User: The target is mRNA-degrading endonuclease RelE of the RelBE toxin-antitoxin system, from Actinomycetes.
Target sequence: MSESRTSGPYRVVLSSAAVRSLHKVPPRIAEALVTFAFVALADNPQRRGKRLVAEFAGLWSARRGDYRIIYEIDDEVRVVGIVRVAHRSEAYRAP
Starting binder sequence: MSKLERYYEKHPEAMRKELIPYAKAVDEYLRNPDDARAQNILGMLHVLLIIFREQGMSDEEIRKKLDEVRKEVKQ

Computed backbone of the complex, before any changes:
């Protein structure tokens, strides 16, 4: 049975880990990343990022400059859960 | 102080226009509590408030910054 996106944008939530990682990011960049998550990822999370594989299966990654937003998508309730925000050099290390 | 304070010194006119859209987003949420767009705007402002407060910004600086962010979202 195929999934459908006939509703409005996804609801975006950030984990406590994602919020903590944003505290380490320069404020101007944190603002841009948060805005991107709540606007662009909310609009089309499948288009804005790539599905991850192997040990990161079930997660997605979106690029914003030198930073990566790691998230999961729940299409049944139309929620994007932001798991982590990290610089590209650290984005794919074990949690 | 922070790089955000220096940013706002250079863009004072942008700050003034953002107060009204914040109030409008709250009004939209109250009329349509299940509206994901309104929920996301309020959630975004809430998360930014937390981040800016943890970074030591004053309430006045946070208020001005959140209003700038709302302007960019409502375009």
């Amino acid at each position: 049975m195929s999934e459908s996106r006939t509703s409005g944008p996804y609801r975006v939530v950030l984990s406590s880990a994602a919020v903590r990682s944003l505290h380490k990011v320069p404020p101007r960049i944190a603002e841009a990343l948060v805005t991107f998550a709540f606007v662009a990822l909310a609009d089309n999370p499948q288009r804005r990022g790539k599905r991850l594989v192997a040990e990161f299966a079930g997660l997605w990654s979106a690029r914003r400059g030198d930073y990566r937003i790691i998230y999961e998508i729940d299409d049944e309730v139309r929620v994007v859960g932001i798991v982590r925000v990290a610089h590209r050099s650290e984005a794919y290390r074990a949690p | 102080m922070s790089k955000l304070e220096r940013y706002y010194e250079k863009h004072p006119e942008a700050m003034r226009k953002e107060l009204i859209p914040y109030a409008k987003a709250v009004d939209e949420y109250l009329r349509n509590p299940d509206d994901a767009r309104a929920q996301n705007i309020l959630g975004m402002l809430h998360v930014l408030l937390i981040i800016f407060r943890e970074q030591g910004m004053s309430d006045e600086e946070i208020r001005k910054k959140l209003d700038e962010v709302r302007k960019e979202v409502k375009q």
Structures and effects alike are computed by a structure prediction model; nobody has measured any binding. First design: what's the verdict on asparagine 40 to phenylalanine together with glutamine 55 to valine?

Reply: Unfavourable, with much weaker predicted binding than the parent, which stays the starting binder. In the parent, Asn40 on the binder's helix 4 hydrogen-bonds through its side chain to the backbone of the target's Tyr10 and Val12, and rests against the target's Phe38. Further along the same helix, Gln55 lies against the target's Pro27. With both replaced, the model can't place the binder with confidence, so there are no new contacts to trust. Phenylalanine can't replace the amide's hydrogen bonds, a likely part of the trouble, but the two replacements aren't separated here.

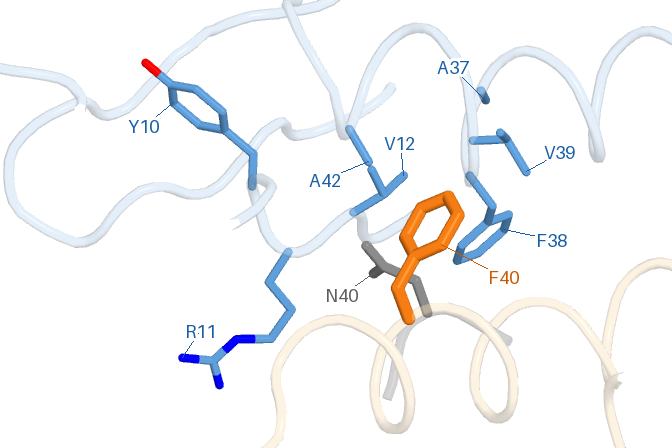
Asparagine 40 to phenylalanine, laid onto the parent's pose near the target's Tyr10, Val12 and Phe38, with the old side chain gray, the new one orange and target residues blue. Here and below, any dashes link polar atoms that lie close in one sampled model; some don't hold up in repeat predictions, and the text doesn't count them.

User: Would it be possible for you to tell me how binding shifts, if at all, with the methionine 44 to aspartate variant of this binder?

Reply: It shifts sharply downward in the predictions, so the parent is unchanged. Met44, one helical turn on from Asn40, sits against the target's Thr35 and Phe38. With aspartate there, the model loses its confident placement. The probable reason is charge: a short, negative side chain is a poor partner for the ring of Phe38, where a long, greasy one fits well.

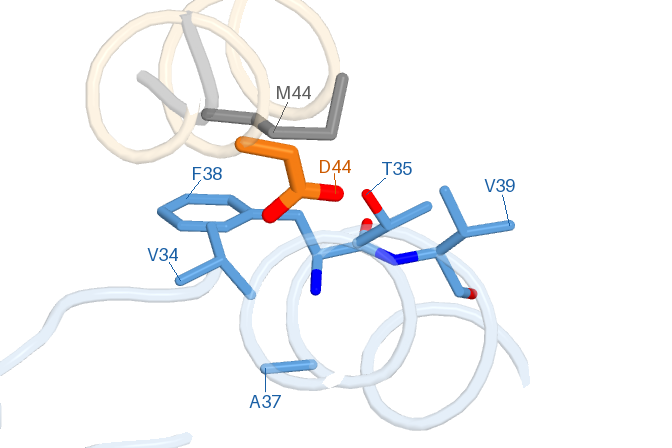
Methionine 44 to aspartate, laid onto the parent's pose near the target's Thr35 and Phe38.

User: Could you kindly advise me whether arginine 70 to tyrosine weakens or strengthens the grip of this binder on the target?

Reply: It strengthens it, by prediction, and the tyrosine is carried forward into a new parent. The contacts don't say why. Residue 70 is on helix 5, and neither the arginine nor the tyrosine makes a steady contact with the target. Any benefit must be indirect, and the model doesn't show its route.

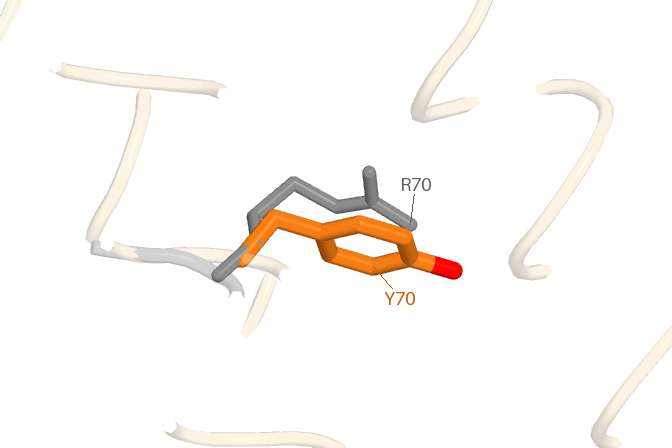
Arginine 70 to tyrosine, with no target residue close enough to be drawn.

User: Would ordering glutamine 55 to alanine, on its own, give me a better binder than I have now?

Reply: No, a much worse binder, as modelled, and the parent keeps its glutamine. In this parent, Gln55 hydrogen-bonds to the backbone of the target's His23 and Val25 as well as lying against Pro27. Alanine is too short and nonpolar to do the same, and the confident pose disappears. Losing those hydrogen bonds may be the cause.

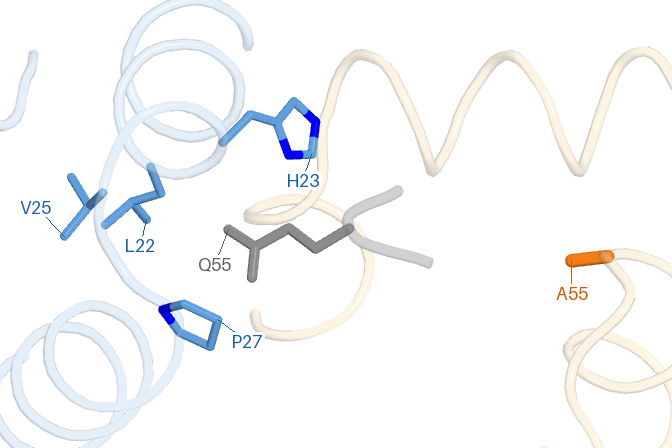
Glutamine 55 to alanine, laid onto the parent's pose near the target's His23, Val25 and Pro27.

User: Could valine 69 to isoleucine with lysine 74 to leucine cost the binder some of its grip on the target?

Reply: Yes, the predicted grip loosens badly, and neither replacement is kept. Both residues are on helix 5. Val69 rests against the target's Glu31, while Lys74 has no steady contact. The pair leaves the model without a dependable pose. Isoleucine is only slightly larger than valine, whereas leucine removes a positive charge and adds a greasy side chain near the end of the chain. That makes position 74 the likelier suspect, but this design can't settle it.

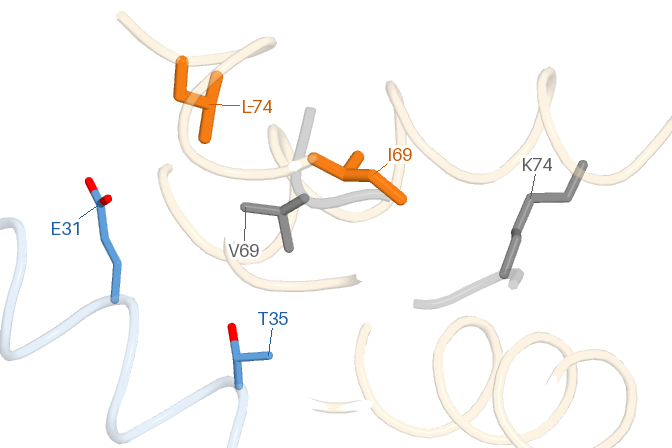
Valine 69 to isoleucine and lysine 74 to leucine, with the target's Glu31 and Thr35.

User: What's the verdict on isoleucine 41 to valine combined with glutamine 55 to alanine?

Reply: Favourable: predicted binding improves, and both replacements enter the parent. Residue 41 has no steady target contact before or after. Ala55 now only grazes the target's Pro27, and the hydrogen bonds to His23 and Val25 are gone. Elsewhere, the binder's Val47 gains a contact with the target's Leu14. The same alanine did great harm without Val41, so its effect seems to depend on the rest of the binder. The contacts don't explain how Val41 would make the difference.

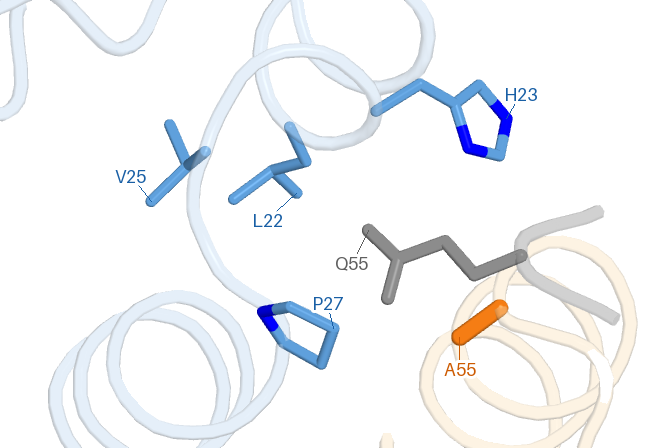
Glutamine 55 to alanine, with the target's Leu22, His23, Val25 and Pro27.

User: Would it be possible for you to tell me how binding shifts, if at all, when asparagine 40 becomes alanine, isoleucine 50 leucine and alanine 55 leucine?

Reply: It shifts far downward, according to the model, and the parent stands. Asn40 still holds the backbone of the target's Tyr10 and Val12 in the parent and touches Phe38. Ile50 has only a slight contact with His23, and Ala55 a slight one with Pro27. No confident arrangement survives the three replacements. Alanine has no amide with which to make the hydrogen bonds at position 40, which may matter most, though the added bulk at 55 could also contribute.

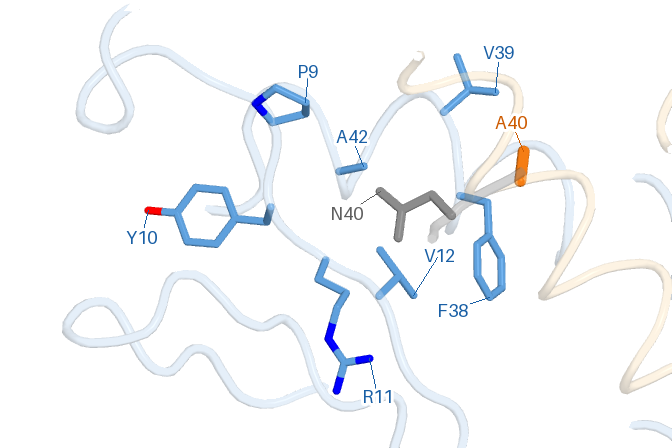
Asparagine 40 to alanine, with the target's Tyr10, Val12 and Phe38.

User: Could you kindly advise me whether valine 69 to isoleucine, alone, weakens or strengthens the grip of this binder on the target?

Reply: Neither; the predicted grip is essentially unchanged, and the parent keeps valine. In this parent, Val69 only skims the target's Glu31, and isoleucine makes a fuller contact. The extra carbon probably reaches a little further, but touching the nonpolar part of a glutamate seems to add little here. Isoleucine is evidently tolerated in this parent, which adds to the suspicion about leucine 74, although that pair was tried in an earlier parent.

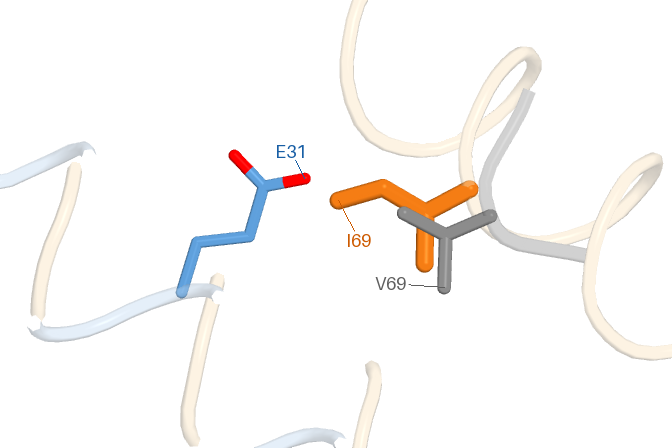
Valine 69 to isoleucine, with the target's Glu31.

User: Would ordering asparagine 40 to leucine and glycine 43 to valine give me a better binder than I have now?

Reply: No, a far worse binder is predicted, and the parent is retained. Asn40 has the same backbone hydrogen bonds to lose, while Gly43 sits lightly by the target's Phe38. The model finds no reliable pose for the pair. Leucine is close to asparagine in size but can't hydrogen-bond through its side chain, and valine adds bulk where glycine had none. Either could be responsible.

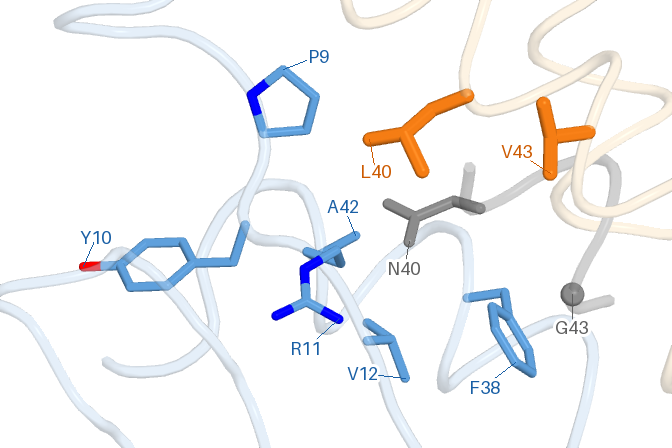
Asparagine 40 to leucine and glycine 43 to valine, laid onto the parent's pose near the target's Tyr10, Val12 and Phe38.

User: Could phenylalanine 52 to tyrosine cost the binder some of its grip on the target?

Reply: Yes, the grip is expected to loosen greatly, so phenylalanine stays. Phe52, on helix 4, lies against the target's Glu31. Tyrosine differs only by a hydroxyl group, yet the confident pose is lost. A hydroxyl could in principle pair with a glutamate, so the contacts give no clear reason for so large a drop.

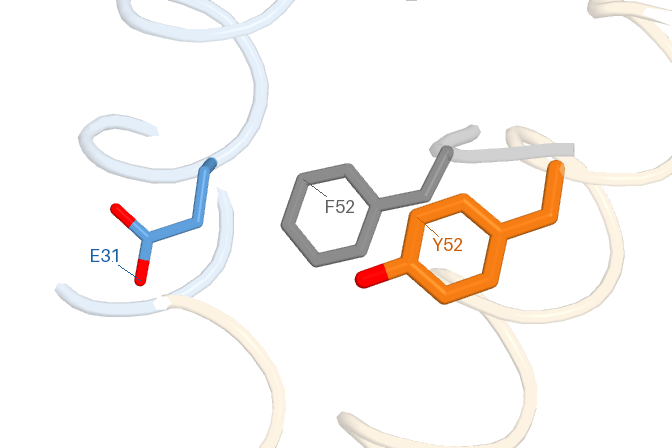
Phenylalanine 52 to tyrosine, with the target's Glu31.

User: Does changing asparagine 40 to glutamate, isoleucine 51 to threonine and alanine 55 to leucine make this binder a weaker binder of the target?

Reply: Yes, much weaker in the predictions, and none of the three is adopted. Asn40 makes its usual hydrogen bonds to the target's backbone, Ile51 nestles against Leu22 and Ala30, and Ala55 brushes Pro27. All of this loses its confident placement. Glutamate is polar, but it swaps the neutral amide for a negative charge; threonine is smaller and less greasy than isoleucine. Both look unhelpful, but their shares can't be told apart.

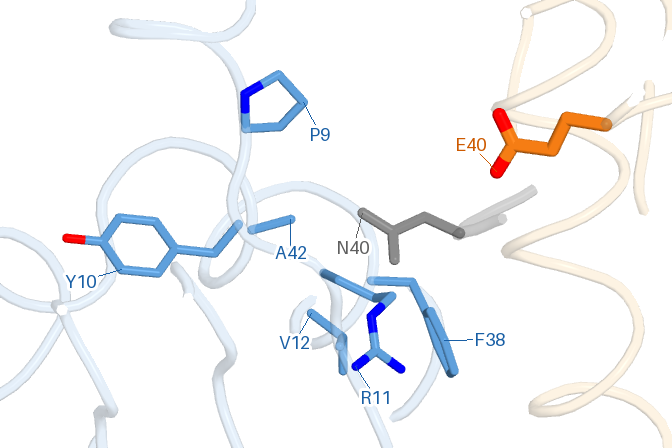
Asparagine 40 to glutamate, laid onto the parent's pose near the target's Tyr10, Val12 and Phe38.

User: What's the verdict on glutamine 39 to glutamate?

Reply: Unfavourable, with far weaker binding predicted, and the parent keeps glutamine. Gln39 lies along the target's Arg11. On charge alone, glutamate might look like the better partner for an arginine, but the model no longer finds a trustworthy pose. The contacts don't explain this. The lesson is that matching opposite charges on paper doesn't guarantee a better predicted interface.

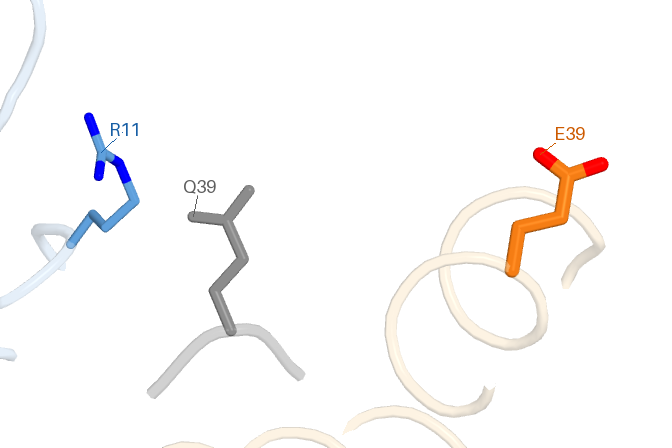
Glutamine 39 to glutamate, laid onto the parent's pose near the target's Arg11.

User: Would it be possible for you to tell me how binding shifts, if at all, with aspartate 34 to proline, methionine 44 to serine and phenylalanine 52 to tyrosine together?

Reply: It shifts downward, as modelled, and the parent remains. This time the pose holds, so the contacts can be read. Residue 34, in a loop, touches nothing steadily either way. Ser44 keeps the target's Phe38 but loses Thr35, as a smaller side chain might. Tyr52 gains a hydrogen bond to Glu31, while the binder's Glu72 now sits near that same Glu31, like charge facing like. The new hydrogen bond evidently doesn't make up for the rest.

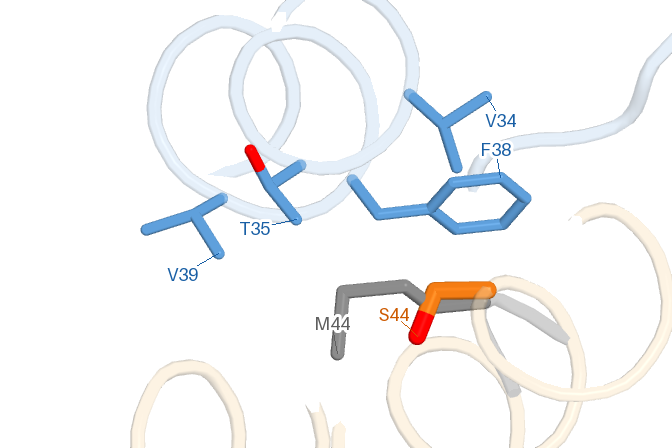
Methionine 44 to serine, with the target's Val34, Thr35 and Phe38.

User: Could you kindly advise me whether isoleucine 20 to glycine, isoleucine 50 to glutamate and valine 69 to isoleucine weaken or strengthen the grip of this binder on the target?

Reply: They strengthen it, by prediction, and all three go into the new parent. Residue 20, on helix 3, has no steady target contact. Residue 50 only grazes the target's His23 before and after. Ile69 makes a fuller contact with Glu31 than valine did, while Ile51 lets go of Leu22. Since isoleucine 69 alone made no real difference, the gain probably depends on one or both of the others, but the contacts don't show which.

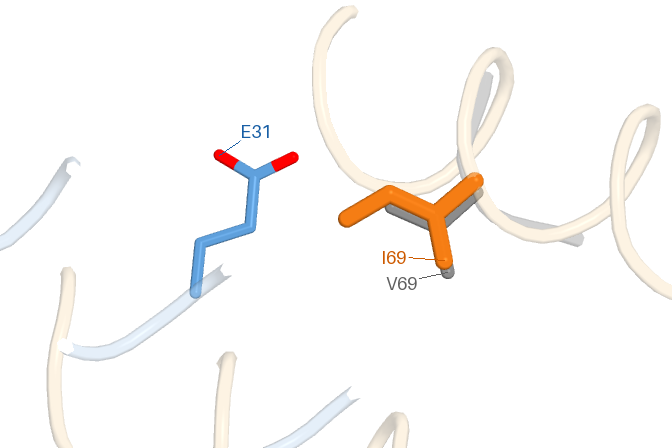
Valine 69 to isoleucine, with the target's Glu31.

User: Would ordering aspartate 34 to tyrosine and alanine 55 to leucine give me a better binder than I have now?

Reply: No, a worse binder is predicted, and the parent is unchanged. Tyr34 finds no steady target contact, just like the aspartate. Leu55 still rests on the target's Pro27, as Ala55 does in this parent, but the neighbouring Phe52 loses its own contact with that proline. Leucine's extra bulk may be crowding the phenylalanine out, though the loop replacement could also play a part.

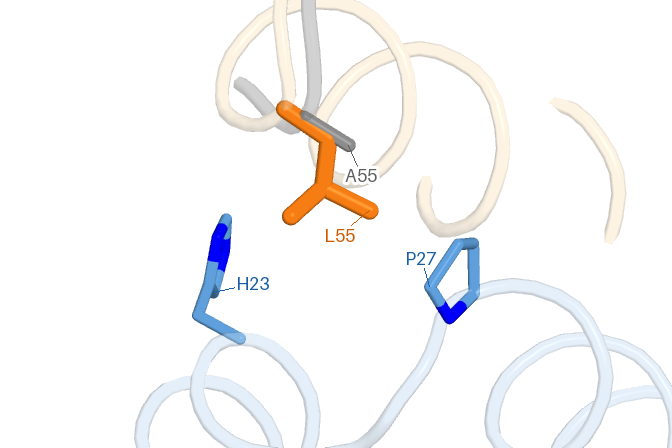
Alanine 55 to leucine, with the target's His23 and Pro27.

User: Could arginine 37 to isoleucine cost the binder some of its grip on the target?

Reply: No, the predicted grip stays about as before, and the parent keeps arginine. Arg37, near the start of helix 4, lies against the target's Pro9, and isoleucine does the same. Nearby, Ala36 loses its contact with Arg11. The contact with Pro9 apparently doesn't need a positive charge.

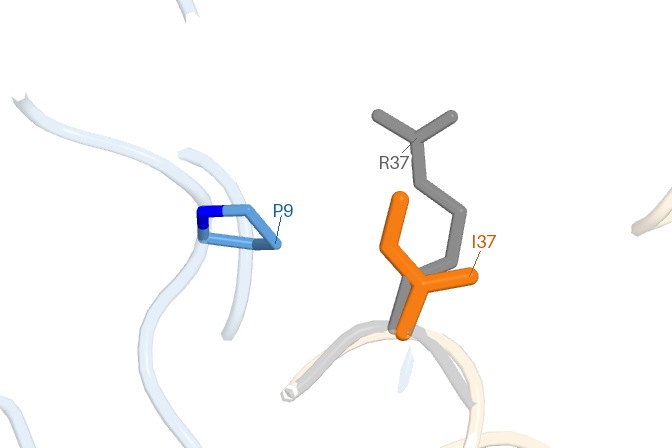
Arginine 37 to isoleucine, with the target's Pro9.

User: Which design comes out best overall, and what does this target want from a binder?

Reply: The best is the parent that carries glycine 20, valine 41, glutamate 50, alanine 55, isoleucine 69 and tyrosine 70, predicted to bind far better than the starting binder.
Best binder sequence: MSKLERYYEKHPEAMRKELGPYAKAVDEYLRNPDDARAQNVLGMLHVLLEIFREAGMSDEEIRKKLDEIYKEVKQ

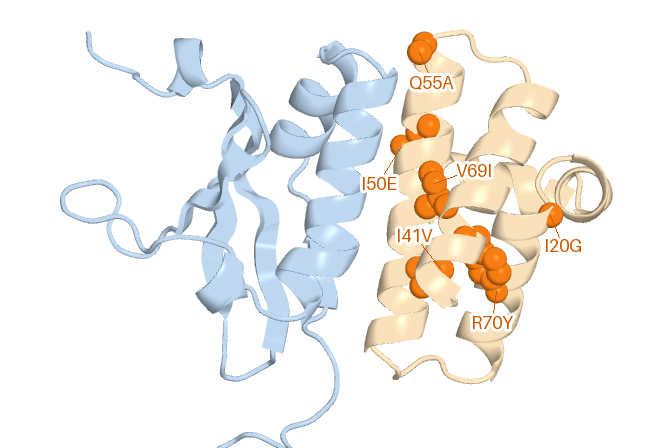
The whole complex, target pale blue and binder pale orange, with the side chains that differ from the starting binder as orange spheres.

The predictions favor a binder whose helix 4 carries most of the interface. At position 40 they favor asparagine, whose side chain holds the backbone of the target's Tyr10 and Val12. Phenylalanine, alanine, leucine and glutamate all came with a lost pose, though always alongside other replacements. At 39, keep a neutral glutamine beside Arg11; glutamate alone did badly.

Position 44 wants a long, greasy side chain against Thr35 and Phe38. Aspartate alone was very harmful, and serine was part of a weaker design. Val47, Leu48 and Ile51 extend this greasy surface over Leu14, Glu31, Val34, Phe38, His23 and Ala30. The first two were never varied, and threonine at 51 was tried only in company. Phenylalanine is the safer choice at 52, since tyrosine did badly alone and in a group.

At 55, small alanine suits the best design, but it failed without valine 41, and leucine appeared only in weaker designs. On helix 5, Lys65 forms a salt bridge with the target's Glu31, so extra negative charge nearby is best avoided. Isoleucine or valine serves at 69. Position 37 tolerates arginine or isoleucine. Finally, tyrosine 70 helped without touching the target, a reminder that contacts alone don't account for every predicted gain.